User: The target is the TRAM domain of RimO, the ribosomal protein uS12 methylthiotransferase of Stenotrophomonas maltophilia: EAKIGTVQQCLVDAIEGDIAVARSKADAPEIDGLVHIQNADQVALRVGEFVDVEITESDDHDLYGDALP

The starting binder is a nanobody: QVQLQESGGGLVAAGGSLRLSCAASGNHFRIYVMGWYRQAPGKERELVASITNSGNTNYADSVKGRFTISRDNAKNTVYLAMASLKPEDTAVYYCAAGKHRAEGYDYSREGAYDYWGQGTQVTVSS

Co-folded model of the target and the binder:
């Protein structure tokens, strides 16, 4: 089933301005890729820490979303 | 799933300037590290410059001080401003895109880039 609308706990790998790249902790065998956090300049993120991400979009490999405070 | 289209190549006299553009089509331009590579006939393709979403740049030693990479995330475009051109800069120039990785990753590696344009020829006459 589609992951859009779910909240995923994600480990932050890098922060690049208004985006961050992370990996989901959840089991997602049909999605093999990264989670792109699109509000990284609006939420306090730290590399190496977990954050909850609300998933808003997906493509063939990756998920996209916004970090929750 | 990005497609890249270079433009701005051509013939220019030594000492001249040229600006290459690379338009990206597809979604999510901001997730990509962007790079320019070049390949002269009979030579291996080599990094010219790379730029992350946040603007961190890396340059080949041979172009430092003469070339400037930049990006416009609103227009899904990356640029290479080339000044003080030399005949040695003659090559096909390729735009490349790869996903950002963990901090400290070396984006000068060709394997960091998953998507490539078809290239644009730059010829610098003496």
């Amino acid at each position: 089933e589609a992951k859009i609308g779910t909240v995923q706990q994600c480990l932050v790998d890098a922060i690049e301005g208004d985006i961050a790249v992370a990996r989901s902790k959840a089991d997602a065998p049909e999605i093999d890729g990264l989670v792109h956090i699109q509000n990284a300049d609006q939420v306090a993120l730290r590399v190496g820490e977990f954050v909850d991400v609300e998933i808003t979009e997906s493509d063939d490999h990756d998920l996209y979303g916004d970090a929750l405070p | 799933q990005v497609q890249l289209q270079e433009s701005g190549g051509g013939l220019v006299a030594a000492g001249g300037s040229l600006r290459l553009s690379c338009a990206a089509s597809g979604n999510h331009f901001r997730i990509y590290v962007m790079g320019w590579y070049r390949q002269a006939p009979g030579k291996e393709r080599e990094l010219v410059a790379s730029i992350t979403n946040s603007g961190n740049t890396n340059y080949a030693d041979s172009v430092k001080g003469r070339f400037t990479i930049s990006r416009d995330n609103a227009k899904n475009t990356v640029y290479l401003a080339m000044a003080s051109l030399k005949p040695e800069d003659t090559a096909v120039y390729y735009c490349a895109a790869g996903k950002h990785r963990a901090e400290g990753y070396d984006y000068s590696r060709e394997g960091a880039y998953d998507y490539w344009g078809q290239g644009t020829q730059v010829t610098v006459s003496s």

Where does it sit?

Advisor: It lies across several strands and their adjoining loops. These structures and binding effects, however plausible, are computed rather than measured. Numbering runs sequentially along each chain, not by an antibody scheme.

In CDR1, H28 hydrogen-bonds to target E57, R30 forms a salt bridge with target D18, and I31 rests against target H36 and Y64. In CDR2, T52, N53 and S54 hydrogen-bond to target E16. In CDR3, K99 pairs with target D62, H100 touches target E16, and E103 meets target A14 and V47. Each design is compared with its parent, the best so far.

User: Would F29P hurt how this binder sticks?

Advisor: Yes, it's predicted to hurt badly. Binder F29 has no steady target contact, and the variant has no reliable placement, so contacts don't explain the loss. Proline may restrict the shape of CDR1.

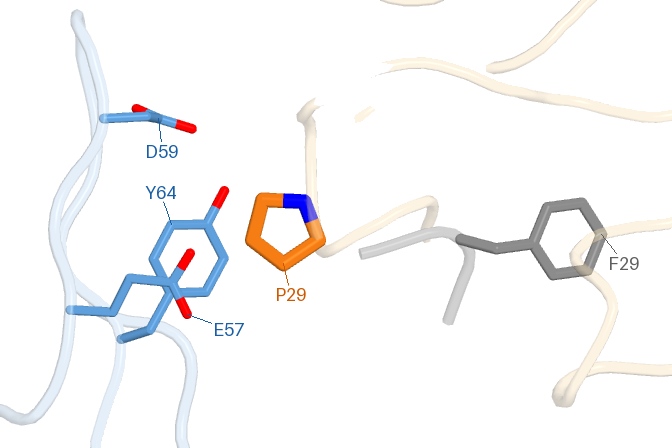
F29P overlaid on the parent's pose, with the old side chain gray, the new one orange, and target E57, D59 and Y64 blue. Each close-up shows one of several predicted models, with close polar atoms joined by dashes; a bond that most other predictions lack is treated as absent in the text.

User: Is S54D favourable for binding?

Advisor: No, it's predicted to be very unfavourable. The serine hydrogen-bonds to target E16. Aspartate probably replaces that bond with repulsion between two acids.

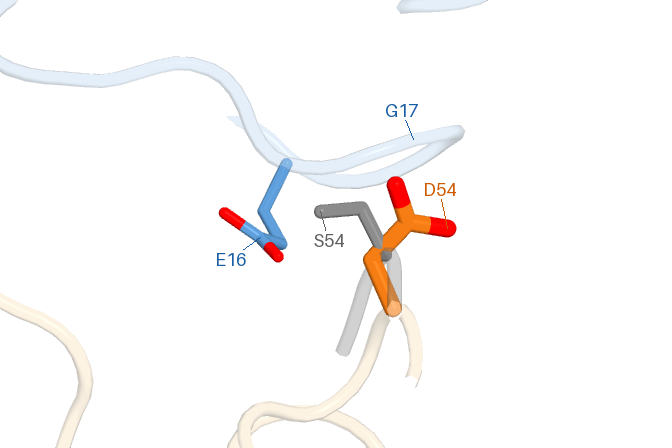
S54D beside target E16 and G17.

User: Assess whether R30G/N53R/N56T/H100P damages binding.

Advisor: It does; predicted binding suffers greatly. In the parent, R30 and N53 both engage target D18, and H100 touches target E16. Losing the salt bridge or stiffening CDR3 could matter, but no edit is isolated.

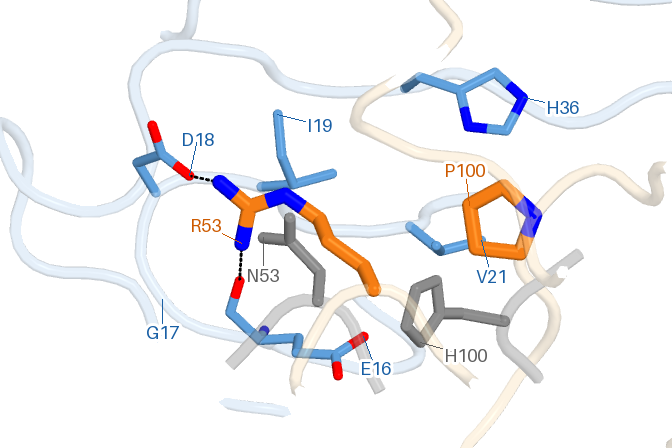
N53R and H100P with target E16, D18, I19 and V21.

User: Would I31V/N53D/S54E/E103A hurt binding?

Advisor: Yes, it should hurt severely. Binder N53 and S54 hydrogen-bond to the acidic patch at target E16 and D18, which plausibly repels new acids. The other edits shorten side chains that touch the target, so they may share the blame.

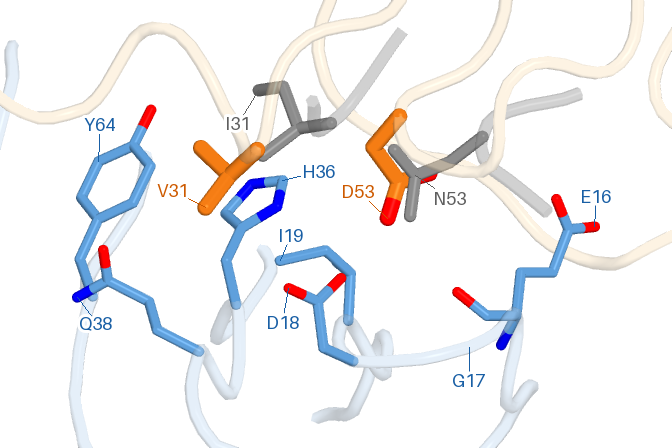
N53D and I31V with target E16, D18, H36 and Y64.

User: Could you say whether E103P is favourable?

Advisor: It's strongly unfavourable in the predictions. Binder E103 lies against target A14 and V47. Proline shortens its reach and removes the backbone NH, perhaps distorting CDR3.

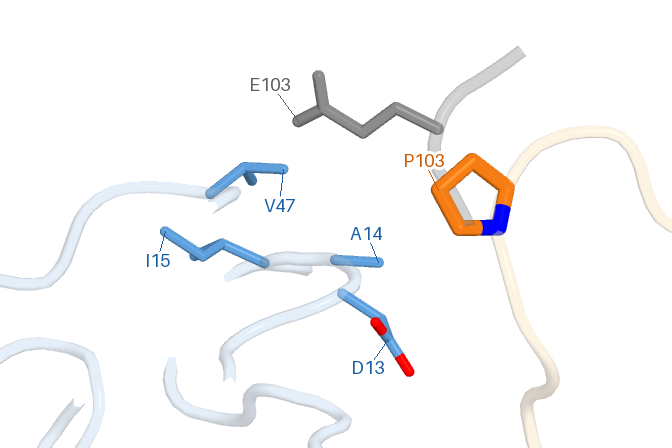
E103P near target D13, A14 and V47.

User: Assess whether R30G/T52G/K99P/H100P damages binding.

Advisor: It does; modelled binding falls sharply. The edits remove the side chains that form salt bridges with target D18 and D62, plus a hydroxyl bonded to target E16. Consecutive prolines may also bend CDR3 away.

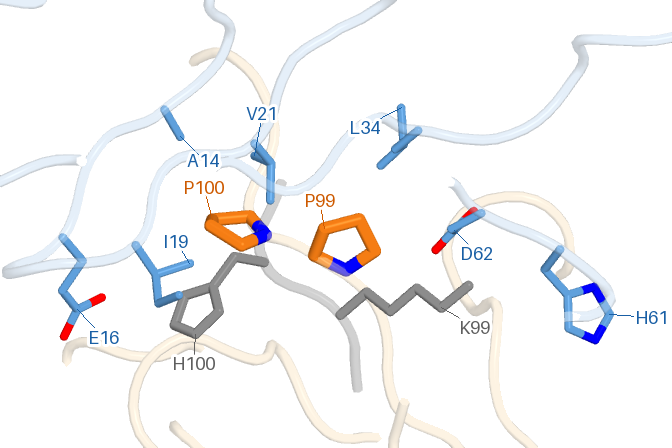
H100P and K99P with target E16, V21 and D62.

User: Would N53R/N56S/H100F/R109H hurt?

Advisor: Yes, it's predicted to hurt. Binder N53 hydrogen-bonds to target D18 and the backbone of target E16, a fit that may be too tight for arginine despite its complementary charge. With no dependable placement for this design, the edits' roles stay uncertain.

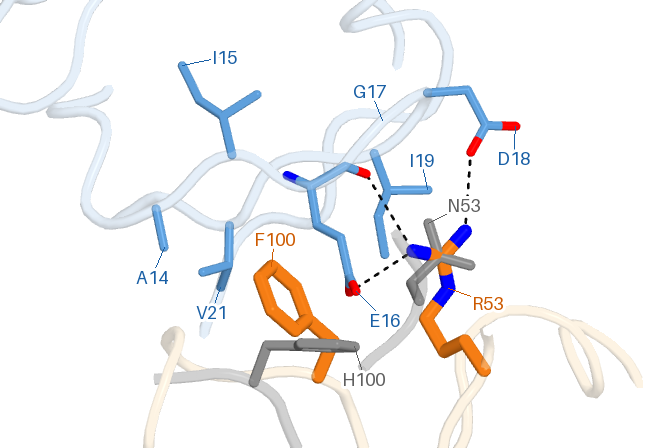
H100F and N53R with target E16, D18, I19 and V21.

User: Is F29P/R30Y/K99E/H100L favourable?

Advisor: Yes, it's predicted to be favourable, and this design becomes the parent. The binder shifts. Y30 gives up arginine's salt bridge to lie against target H36, I37, Q38 and Y64 and hydrogen-bond to the backbone of target G65. L100 keeps histidine's contact with target E16 and adds target I19, A20 and V21, a nonpolar patch that plausibly suits leucine.

Binder E99 hydrogen-bonds to target Y64, though it replaces the salt bridge to target D62 with a like charge. P29, harmful alone, now touches target Q38, so its effect may depend on its neighbours.

Elsewhere, binder Y32 meets target E16 and the E103 backbone bonds to target D13, while binder H28 loses its contacts and I31 leaves target H36. No single edit can take the credit.

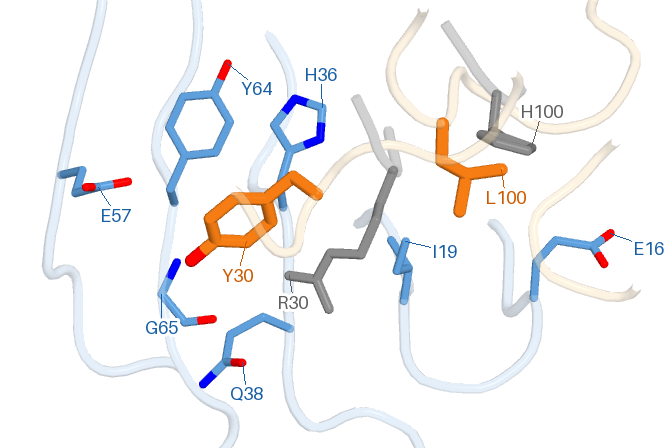
R30Y and H100L with target E16, I19, H36, Q38, Y64 and G65.

User: Assess whether H28I/L100F/E103A/S108G damages binding.

Advisor: It does; expected binding suffers heavily. Binder H28 and S108 have no steady target contacts, and alanine could in principle keep E103's backbone bond. Phenylalanine may be too bulky for L100's patch, though that edit isn't isolated.

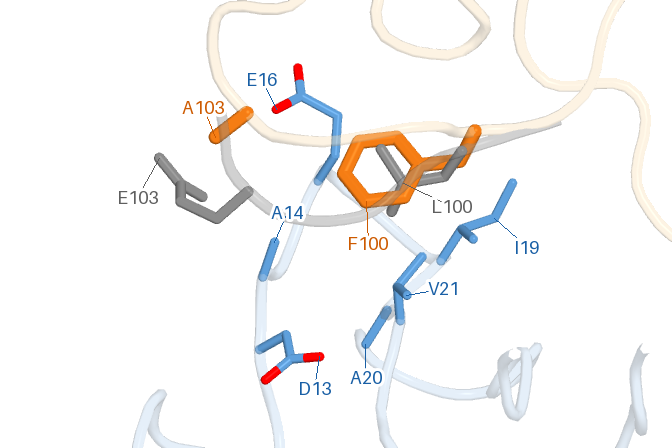
L100F and E103A with target D13, I19, A20 and V21.

User: Would P29D/L100N/R101Y/A102W hurt binding?

Advisor: Yes, a large loss is predicted. Asparagine puts a polar group where binder L100 meets nonpolar residues. Binder R101 and A102 only graze the surface around target V21 and L34, where large rings may not fit.

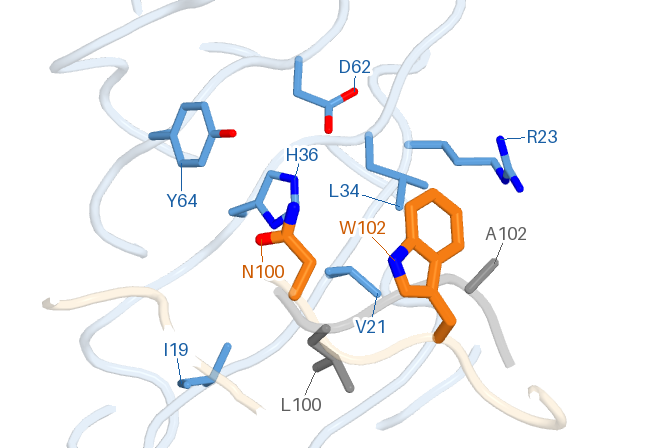
A102W and L100N overlaid on the parent's pose, with target I19, V21, R23 and L34.

User: Is R101Y alone favourable?

Advisor: No, it's modelled as very unfavourable. The arginine only brushes target A14, V21 and L34, so lost contacts explain little. Its charge or flexibility may matter near this acidic target.

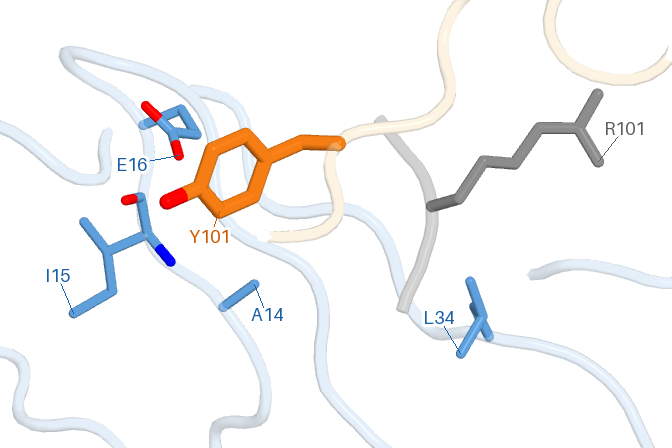
R101Y overlaid on the parent's pose, near target A14, E16 and L34.

User: Assess whether P29F/Y30G/E99L/E103P damages binding.

Advisor: It does; predicted binding drops steeply. Glycine removes the ring lying against target H36 through Q38, and leucine cannot make E99's side-chain bond to target Y64. Proline may also disturb the backbone bond to target D13.

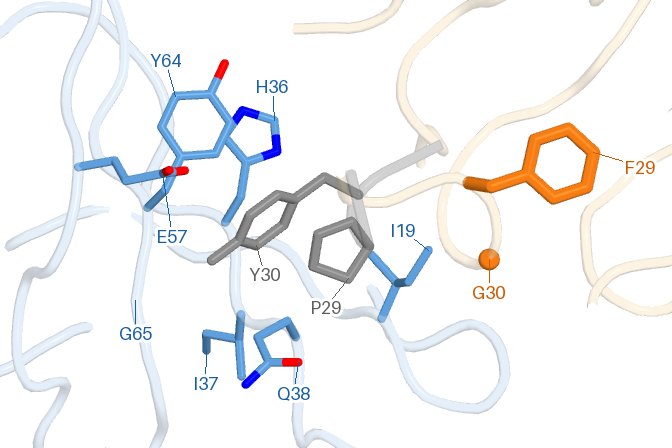
Y30G and P29F overlaid on the parent's pose, with target H36, I37, Q38 and Y64.

User: Would P29F/Y30R/E99K/L100F hurt?

Advisor: Yes, it should hurt greatly. This restores the starting sequence except for phenylalanine at binder position 100. The original salt-bridge partners apparently cannot make up for what is lost, including the packing of binder Y30 and L100.

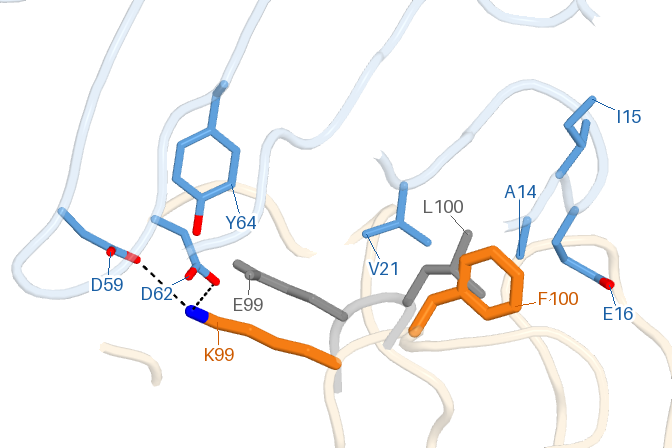
L100F and E99K with target E16, V21, D62 and Y64.

User: Could you say whether Y32L is favourable?

Advisor: It's predicted to be highly unfavourable. Binder Y32 rests against target E16, and the smaller, branched leucine probably cannot reproduce the ring's flat contact.

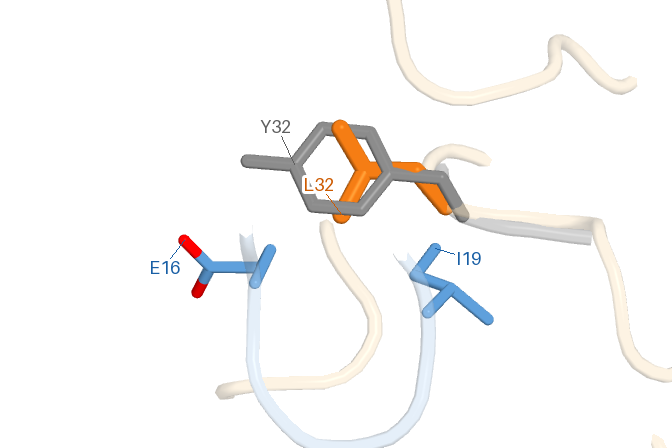
Y32L beside target E16 and I19.

User: Assess whether N53F damages binding.

Advisor: It does; computed binding suffers badly. Binder N53 hydrogen-bonds to the backbone of target E16. Phenylalanine's side chain cannot do so and may crowd the site.

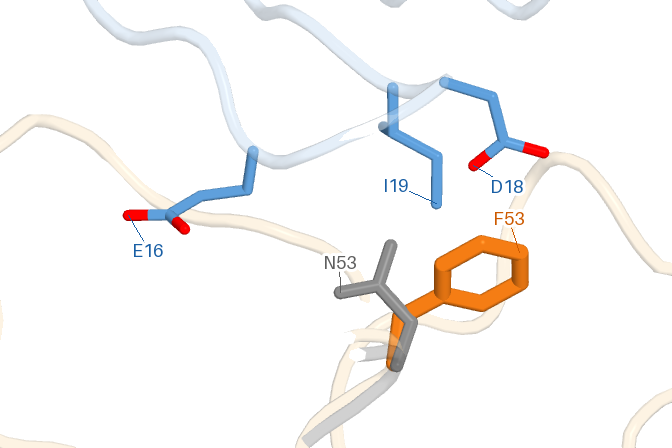
N53F overlaid on the parent's pose, with target E16, D18 and I19.

User: Would R101K hurt binding?

Advisor: No, it's actually predicted to help, and the edit is kept. Lysine skims target A14, V21 and L34 just as arginine does, so these contacts don't explain the gain. Together with R101Y, this suggests that a flexible positive side chain suits the position, perhaps better when slimmer.

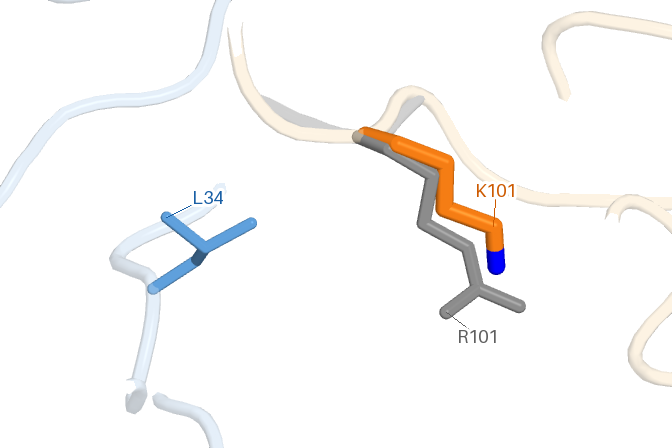
R101K near target L34.

User: Which design is best overall?

Advisor: F29P/R30Y/K99E/H100L/R101K is predicted to bind far better than the start, with moderate confidence in its modelled interface.

Its sequence is: QVQLQESGGGLVAAGGSLRLSCAASGNHPYIYVMGWYRQAPGKERELVASITNSGNTNYADSVKGRFTISRDNAKNTVYLAMASLKPEDTAVYYCAAGELKAEGYDYSREGAYDYWGQGTQVTVSS

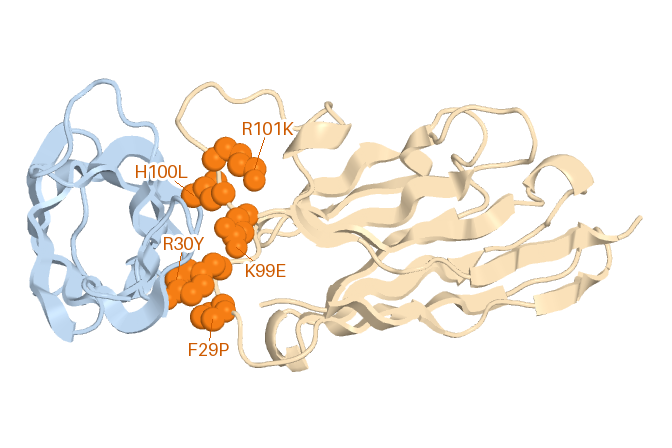
The whole final complex, with the target pale blue, the binder pale orange and side chains that differ from the start as orange spheres.

User: What does this target want from a binder?

Advisor: The predictions favour packing across its strands, supported by hydrogen bonds. On the binder, that means tyrosine at 30 against target H36 through Q38 and Y64, leucine at 100 over target I19 through V21, proline at 29 by target Q38, and a hydrogen-bond partner at 99 for target Y64. The evidence supports these as a set.

They also favour an aromatic ring at binder position 32, a small polar side chain at 53 for the target's E16 backbone, lysine at 101, and a backbone at 103 free to bond to target D13. They disfavour acids in CDR2 facing target E16 and D18, aromatic rings at binder positions 53 and 101, proline at 103 and, less certainly, phenylalanine at 100.